A phenylalanine in a loop beside the helices is the landmark of this site. The target is a DUF1844 domain-containing protein from Desulfurella, possibly just one domain of it, and the binder is a nanobody, numbered here straight along its chain.

Target sequence: MTFEEFILSVAGGAYVQLGIVEDPFDNTKKIDLDMAKASIELLEMLKEKTKNNLTKDEQDLIDSIIYDLNEKYNEKQNKQVRQ

Starting nanobody: QVQLVESGGGLVQAGGSLTLSCVASGRSVYILIMGWFRQAPGKEREFVAAIGWVTGNTNYADSVKGRFTISRDDAKNTVYLQMNSLKPEETAVYYCAALLLLKDEPRPSADLYWGQGTQVTVSS

That phenylalanine, target F25, sits among binder residues I33, F37, F47, A50, A97 and L112. The binder's CDR1 loop lies against target L8, G12, Y15 and L61, CDR2 reaches E5, S9 and D26, and CDR3 extends from Y15 to the helix carrying S64 to K72.

None of these binders has been made or tested, so every structure and binding effect is a prediction. Each round applies swaps to the template, the best design so far, and they are carried forward only if they improve on it.

## Round 1: Y30F+S109N

For Y30F+S109N, the predicted verdict is a loss. In CDR1, phenylalanine keeps the tyrosine's packing against target L8 and L61. In CDR3, serine hydrogen-bonds to target D68 and K72, whereas asparagine keeps only K72. The missing bond may matter, but the two swaps cannot be separated.

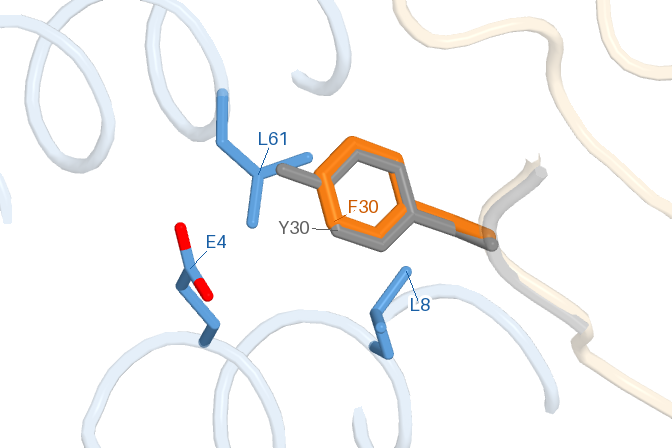
Y30F near target E4, L8 and L61, with the old side chain in gray, the new one in orange and target residues in blue. These views use one predicted model apiece and draw its polar contacts as dashes; the text follows the consensus of the predictions, so the two can differ.

## Round 2: L32A+T55Q

When L32A+T55Q is applied, binding should weaken sharply. No reliable pose emerges. In the template, L32 of CDR1 covers target L8, G12 and Y15, while T55 of CDR2 only grazes S9. Alanine would leave much of that nonpolar patch uncovered, although the longer glutamine could also be responsible.

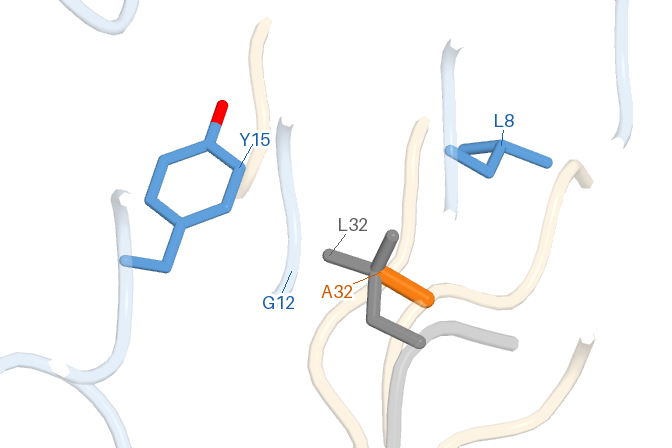
L32A with target L8, G12 and Y15.

## Round 3: Y30D

Predicted binding deteriorates greatly after Y30D. The binder can no longer be placed with confidence. Its tyrosine ring rests on target L8 and L61, and a short, charged aspartate is probably a poor partner for leucines, particularly with the acidic target E4 nearby.

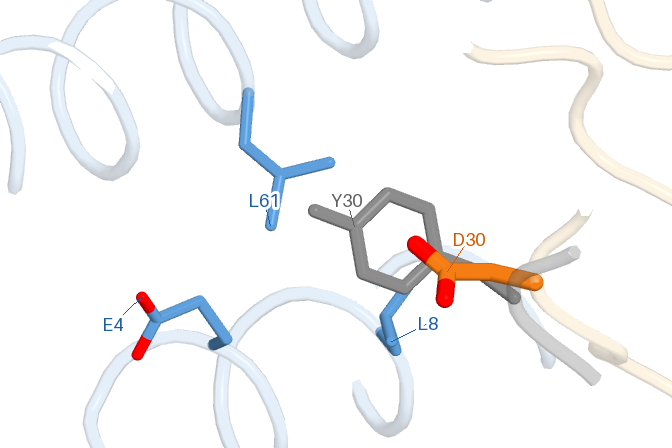
Y30D with target E4, L8 and L61.

## Round 4: V54L+N59M

The computed effect of V54L+N59M is strongly unfavorable. In the template, these CDR2 positions touch separate regions, V54 meeting target E5 and S9, and N59 meeting D26. The variant has no dependable pose. Leucine may crowd the helix, or methionine may suit the acidic loop poorly.

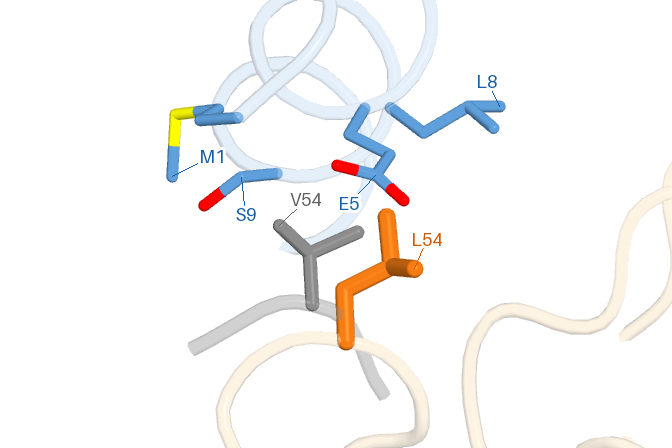
V54L with target M1, E5, L8 and S9.

## Round 5: L32N+L99F

L32N+L99F comes out as a large predicted loss. The binder's leucines flank target Y15, with L32 also touching L8 and G12, and L99 of CDR3 touching I20 and V21. With the pose now uncertain, we can only infer that a polar amide, a bulky ring or both disturb this hydrophobic packing.

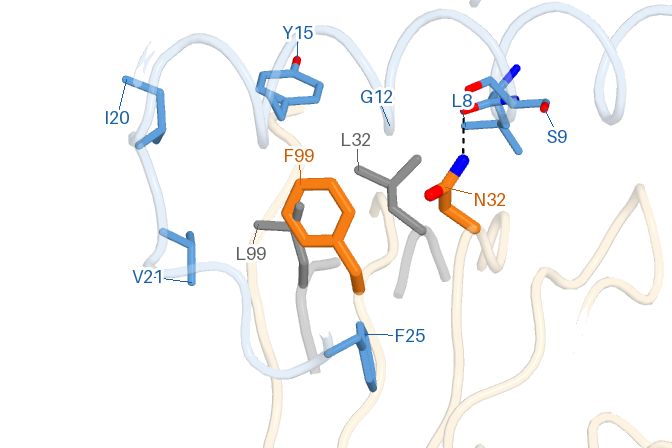
L32N and L99F with target L8, G12, Y15, I20 and V21.

## Round 6: L99Y+R107N

With L99Y+R107N in place, the hold on the target should weaken. Again the model settles on no trustworthy pose. Tyrosine may fit poorly where leucine meets target Y15, I20 and V21. Equally, asparagine may be too short to reproduce the hydrogen bond and packing between binder R107 and target Y67.

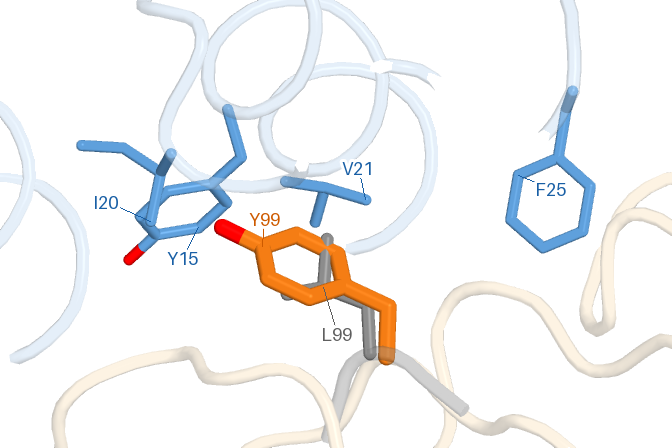
L99Y with target Y15, I20, V21 and F25.

## Round 7: N59P

Modelled binding declines after N59P. The asparagine lies against target D26, while proline makes no lasting contact. Proline also restricts the backbone and cannot donate a hydrogen bond, so the cost may involve the shape of CDR2 as well.

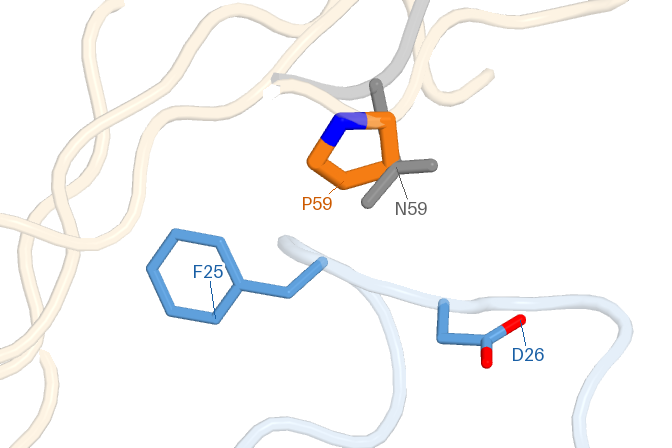
N59P with target F25 and D26.

## Round 8: Y30H

The predicted effect of Y30H is essentially nil. Histidine packs against target L8 and L61 as tyrosine does, though binder N59 loses touch with D26. Set beside the aspartate result, this suggests that a flat ring matters more here than tyrosine specifically.

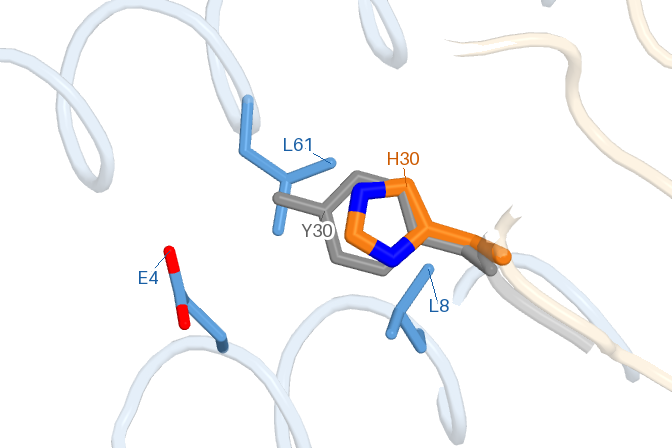
Y30H with target E4, L8 and L61.

## Round 9: L101M

For L101M, the computed verdict is neutral. Methionine takes over the leucine's CDR3 contact with target I65, and framework F37 gains a contact with target P24. One flexible, nonpolar side chain apparently substitutes for another of similar size.

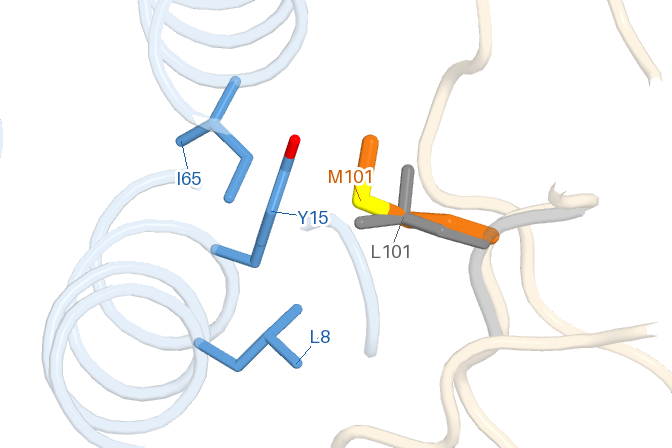
L101M with target L8, Y15 and I65.

## Round 10: V54A

When V54A is applied, binding should persist about unchanged. Alanine keeps the valine's contact with target E5 but gives up S9, while the backbone of binder A110 gains a hydrogen bond to K72. The valine's extra bulk seems dispensable.

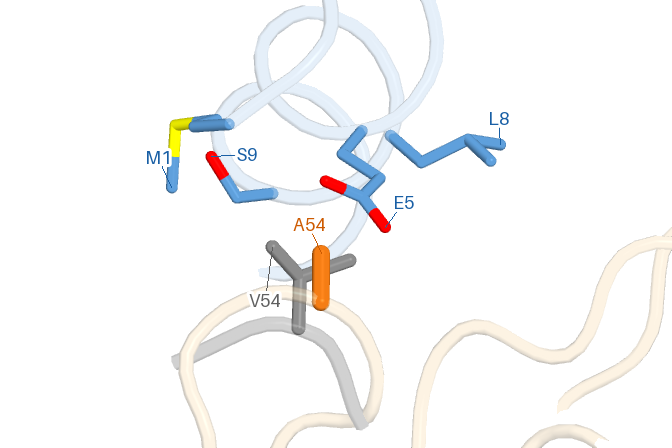
V54A with target M1, E5, L8 and S9.

## Round 11: L99W+P108L

Expected binding falls after L99W+P108L. No convincing pose is found. Tryptophan is much larger than the leucine beside target Y15, I20 and V21, and P108L removes a rigid CDR3 residue lying against S64. Every aromatic tried at 99 accompanies a loss, which suggests limited room, but each comes with a second swap.

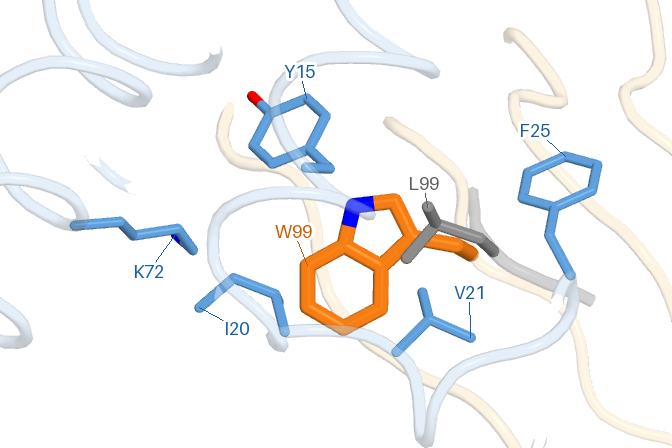
L99W with target Y15, I20, V21, F25 and K72.

## Round 12: A110V

The predicted effect of A110V is strongly favorable. This CDR3 position still packs against target Y15, and its backbone now hydrogen-bonds to K72 as well as D68. Binder L32 gains target A11, while N59 loses D26. Valine's additional methyl groups plausibly fill space beside Y15 and steady the loop.

This design becomes the template. In its model, binder P108 touches both S64 and Y67, S109 bonds to K72 alone, and N59 bonds to the backbone of F25.

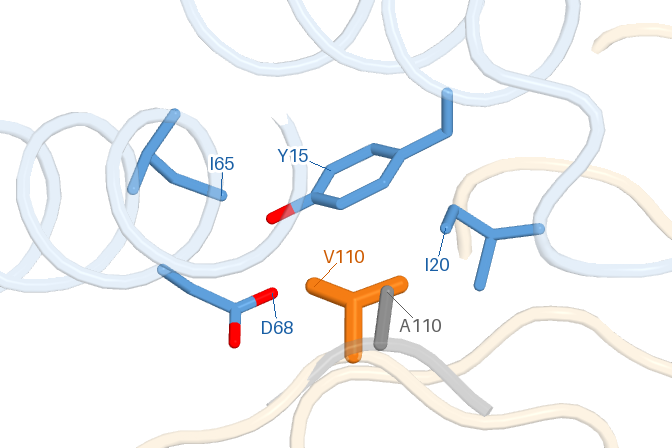
A110V with target Y15, I20, I65 and D68.

## Round 13: P108Y

P108Y is judged a large predicted loss. Proline lies against target S64 and Y67, whereas tyrosine keeps S64 and trades Y67 for L61. The binder also loses the L32 contact with A11 and the hydrogen bonds from N59 to F25 and S109 to K72. Such scattered changes suggest that the large ring unsettles the wider interface.

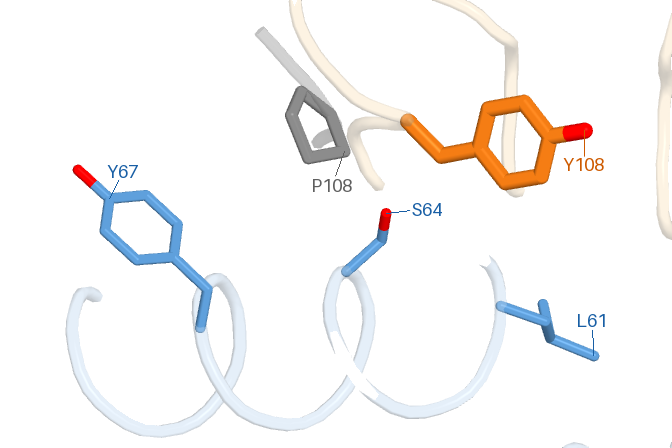
P108Y with target L61, S64 and Y67.

## Round 14: G52F+P108R

Under G52F+P108R, binding should stay about level. In CDR2, phenylalanine reaches target V16, where glycine has no stable contact. Arginine gives up the proline's packing on S64 and Y67, and the hydrogen bonds from binder N59 and S109 disappear. A gain and a loss may be cancelling, and neither swap is kept.

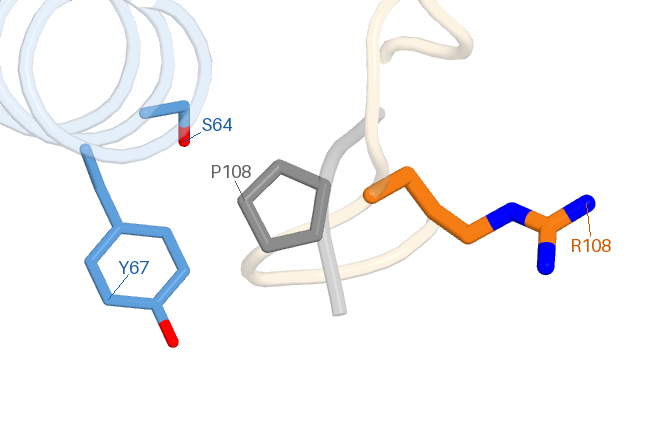
P108R with target S64 and Y67.

## Round 15: S109R

Predicted binding drops steeply after S109R. The serine's hydrogen bond to target K72 is replaced by a close approach of two positive charges. Repulsion is the likely explanation, and the nearby acidic D68 apparently does not compensate.

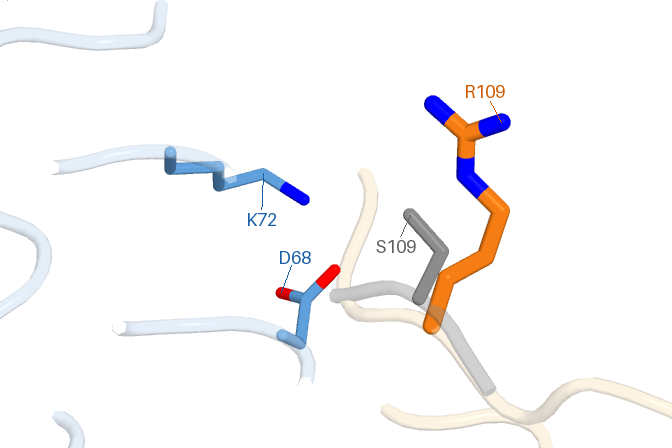
S109R with target D68 and K72.

## Round 16: G52F+V54A

The computed effect of G52F+V54A is favorable. Phenylalanine adds hydrophobic packing on target V16, which glycine cannot supply, and alanine retains the valine's contacts with E5 and S9. Framework F37 picks up target D23, while N59 loses its bond to F25 and L99 loses V21.

V54A alone is neutral in round 10, which points toward F52. That comparison uses an earlier template, however, and G52F is never tried alone. Both swaps join V110 in the new template.

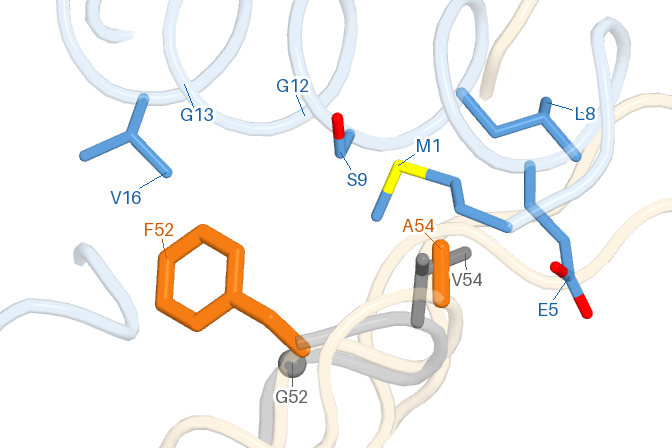
G52F and V54A with target E5, S9, G12, G13 and V16.

## Round 17: L101M+V110A

For L101M+V110A, the prediction is a large loss. Methionine adds target S64 to the I65 contact, and alanine keeps both the Y15 packing and the backbone bonds to D68 and K72. Binder P108 loses Y67, but the contacts hardly explain so large a drop. Rounds 9 and 12 make removal of the valine the likelier cause, suggesting that its bulk matters beyond those hydrogen bonds.

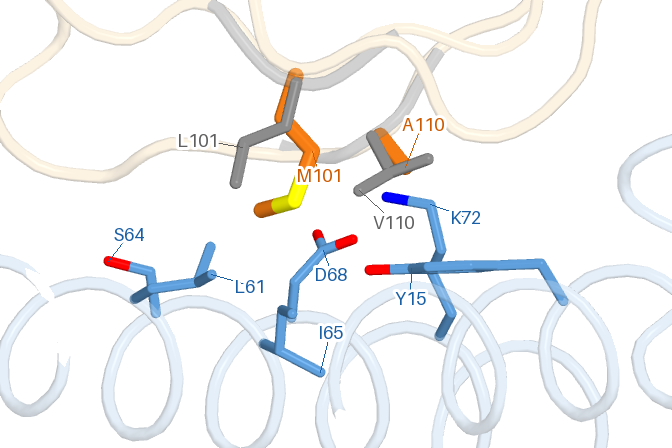
L101M and V110A with target Y15, S64, I65, D68 and K72.

## Round 18: A50I+V110D

Once A50I+V110D is introduced, binding should weaken greatly. The binder adopts a different pose. Position 50 in CDR2 leaves target F25 for L61, and position 110 leaves Y15, D68 and K72 to hydrogen-bond with S9. Isoleucine may crowd F25, or aspartate may be unwelcome between an aromatic ring and the acidic D68.

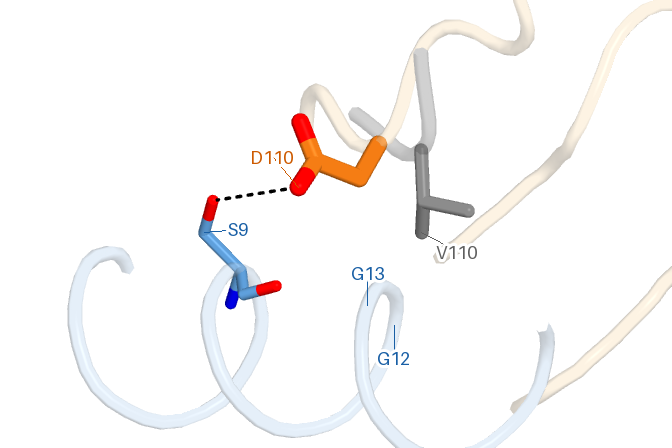
V110D with target S9, G12 and G13, the old binder superimposed on the new pose.

## Round 19: P108R

Modelled binding worsens after P108R. Arginine keeps the contact with target S64 but loses Y67, as tyrosine does in round 13. Proline's compact, rigid ring seems better suited to this helix surface. The result also supports the idea that F52 offsets a cost in round 14.

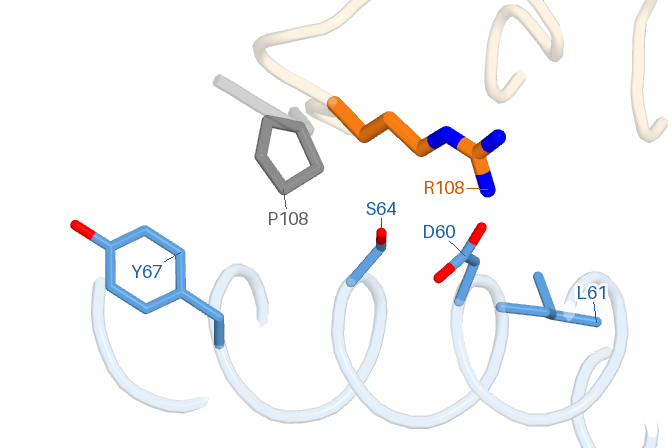
P108R with target D60, L61, S64 and Y67.

## What the target wants

The best design overall is the template from round 16, carrying G52F+V54A+A110V. It is predicted to bind far better than the starting nanobody, and its interface is modelled with confidence.

Final nanobody: QVQLVESGGGLVQAGGSLTLSCVASGRSVYILIMGWFRQAPGKEREFVAAIFWATGNTNYADSVKGRFTISRDDAKNTVYLQMNSLKPEETAVYYCAALLLLKDEPRPSVDLYWGQGTQVTVSS

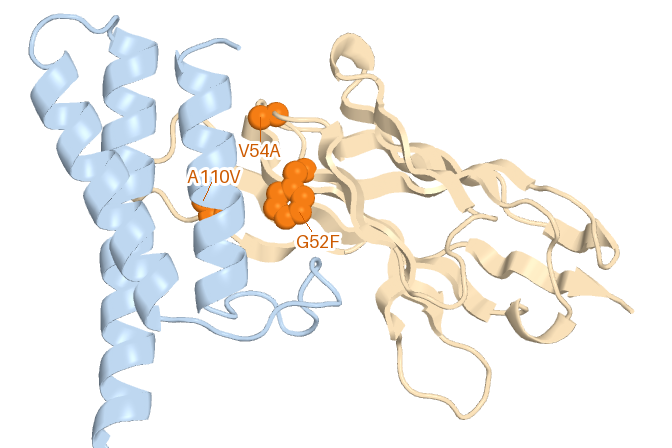
The final complex, with the target in pale blue, the binder in pale orange and the side chains that differ from the start as orange spheres.

The predictions favor closely fitted nonpolar side chains around target Y15. Valine at binder position 110 has the clearest support. Leucine looks safest at 32 and 99, though their replacements are only tried in pairs. Target F25 stays enclosed by binder I33, F37, F47, A50, A97 and L112, of which only A50 is varied.

Elsewhere, the models favor a ring at binder position 30, tyrosine or histidine, over target L8 and L61. They also favor phenylalanine at 52 against V16, paired with a small alanine at 54. Leucine or methionine appears to serve at 101 against I65, proline suits 108 against S64 and Y67, and a small polar serine suits 109 beside K72.

The predictions argue against aspartate at 30, proline at 59, tyrosine or arginine at 108, and a positive charge at 109. With less certainty, they discourage aromatics at 99, small or polar residues at 32, and the combination of bulk at 50 with an acid at 110.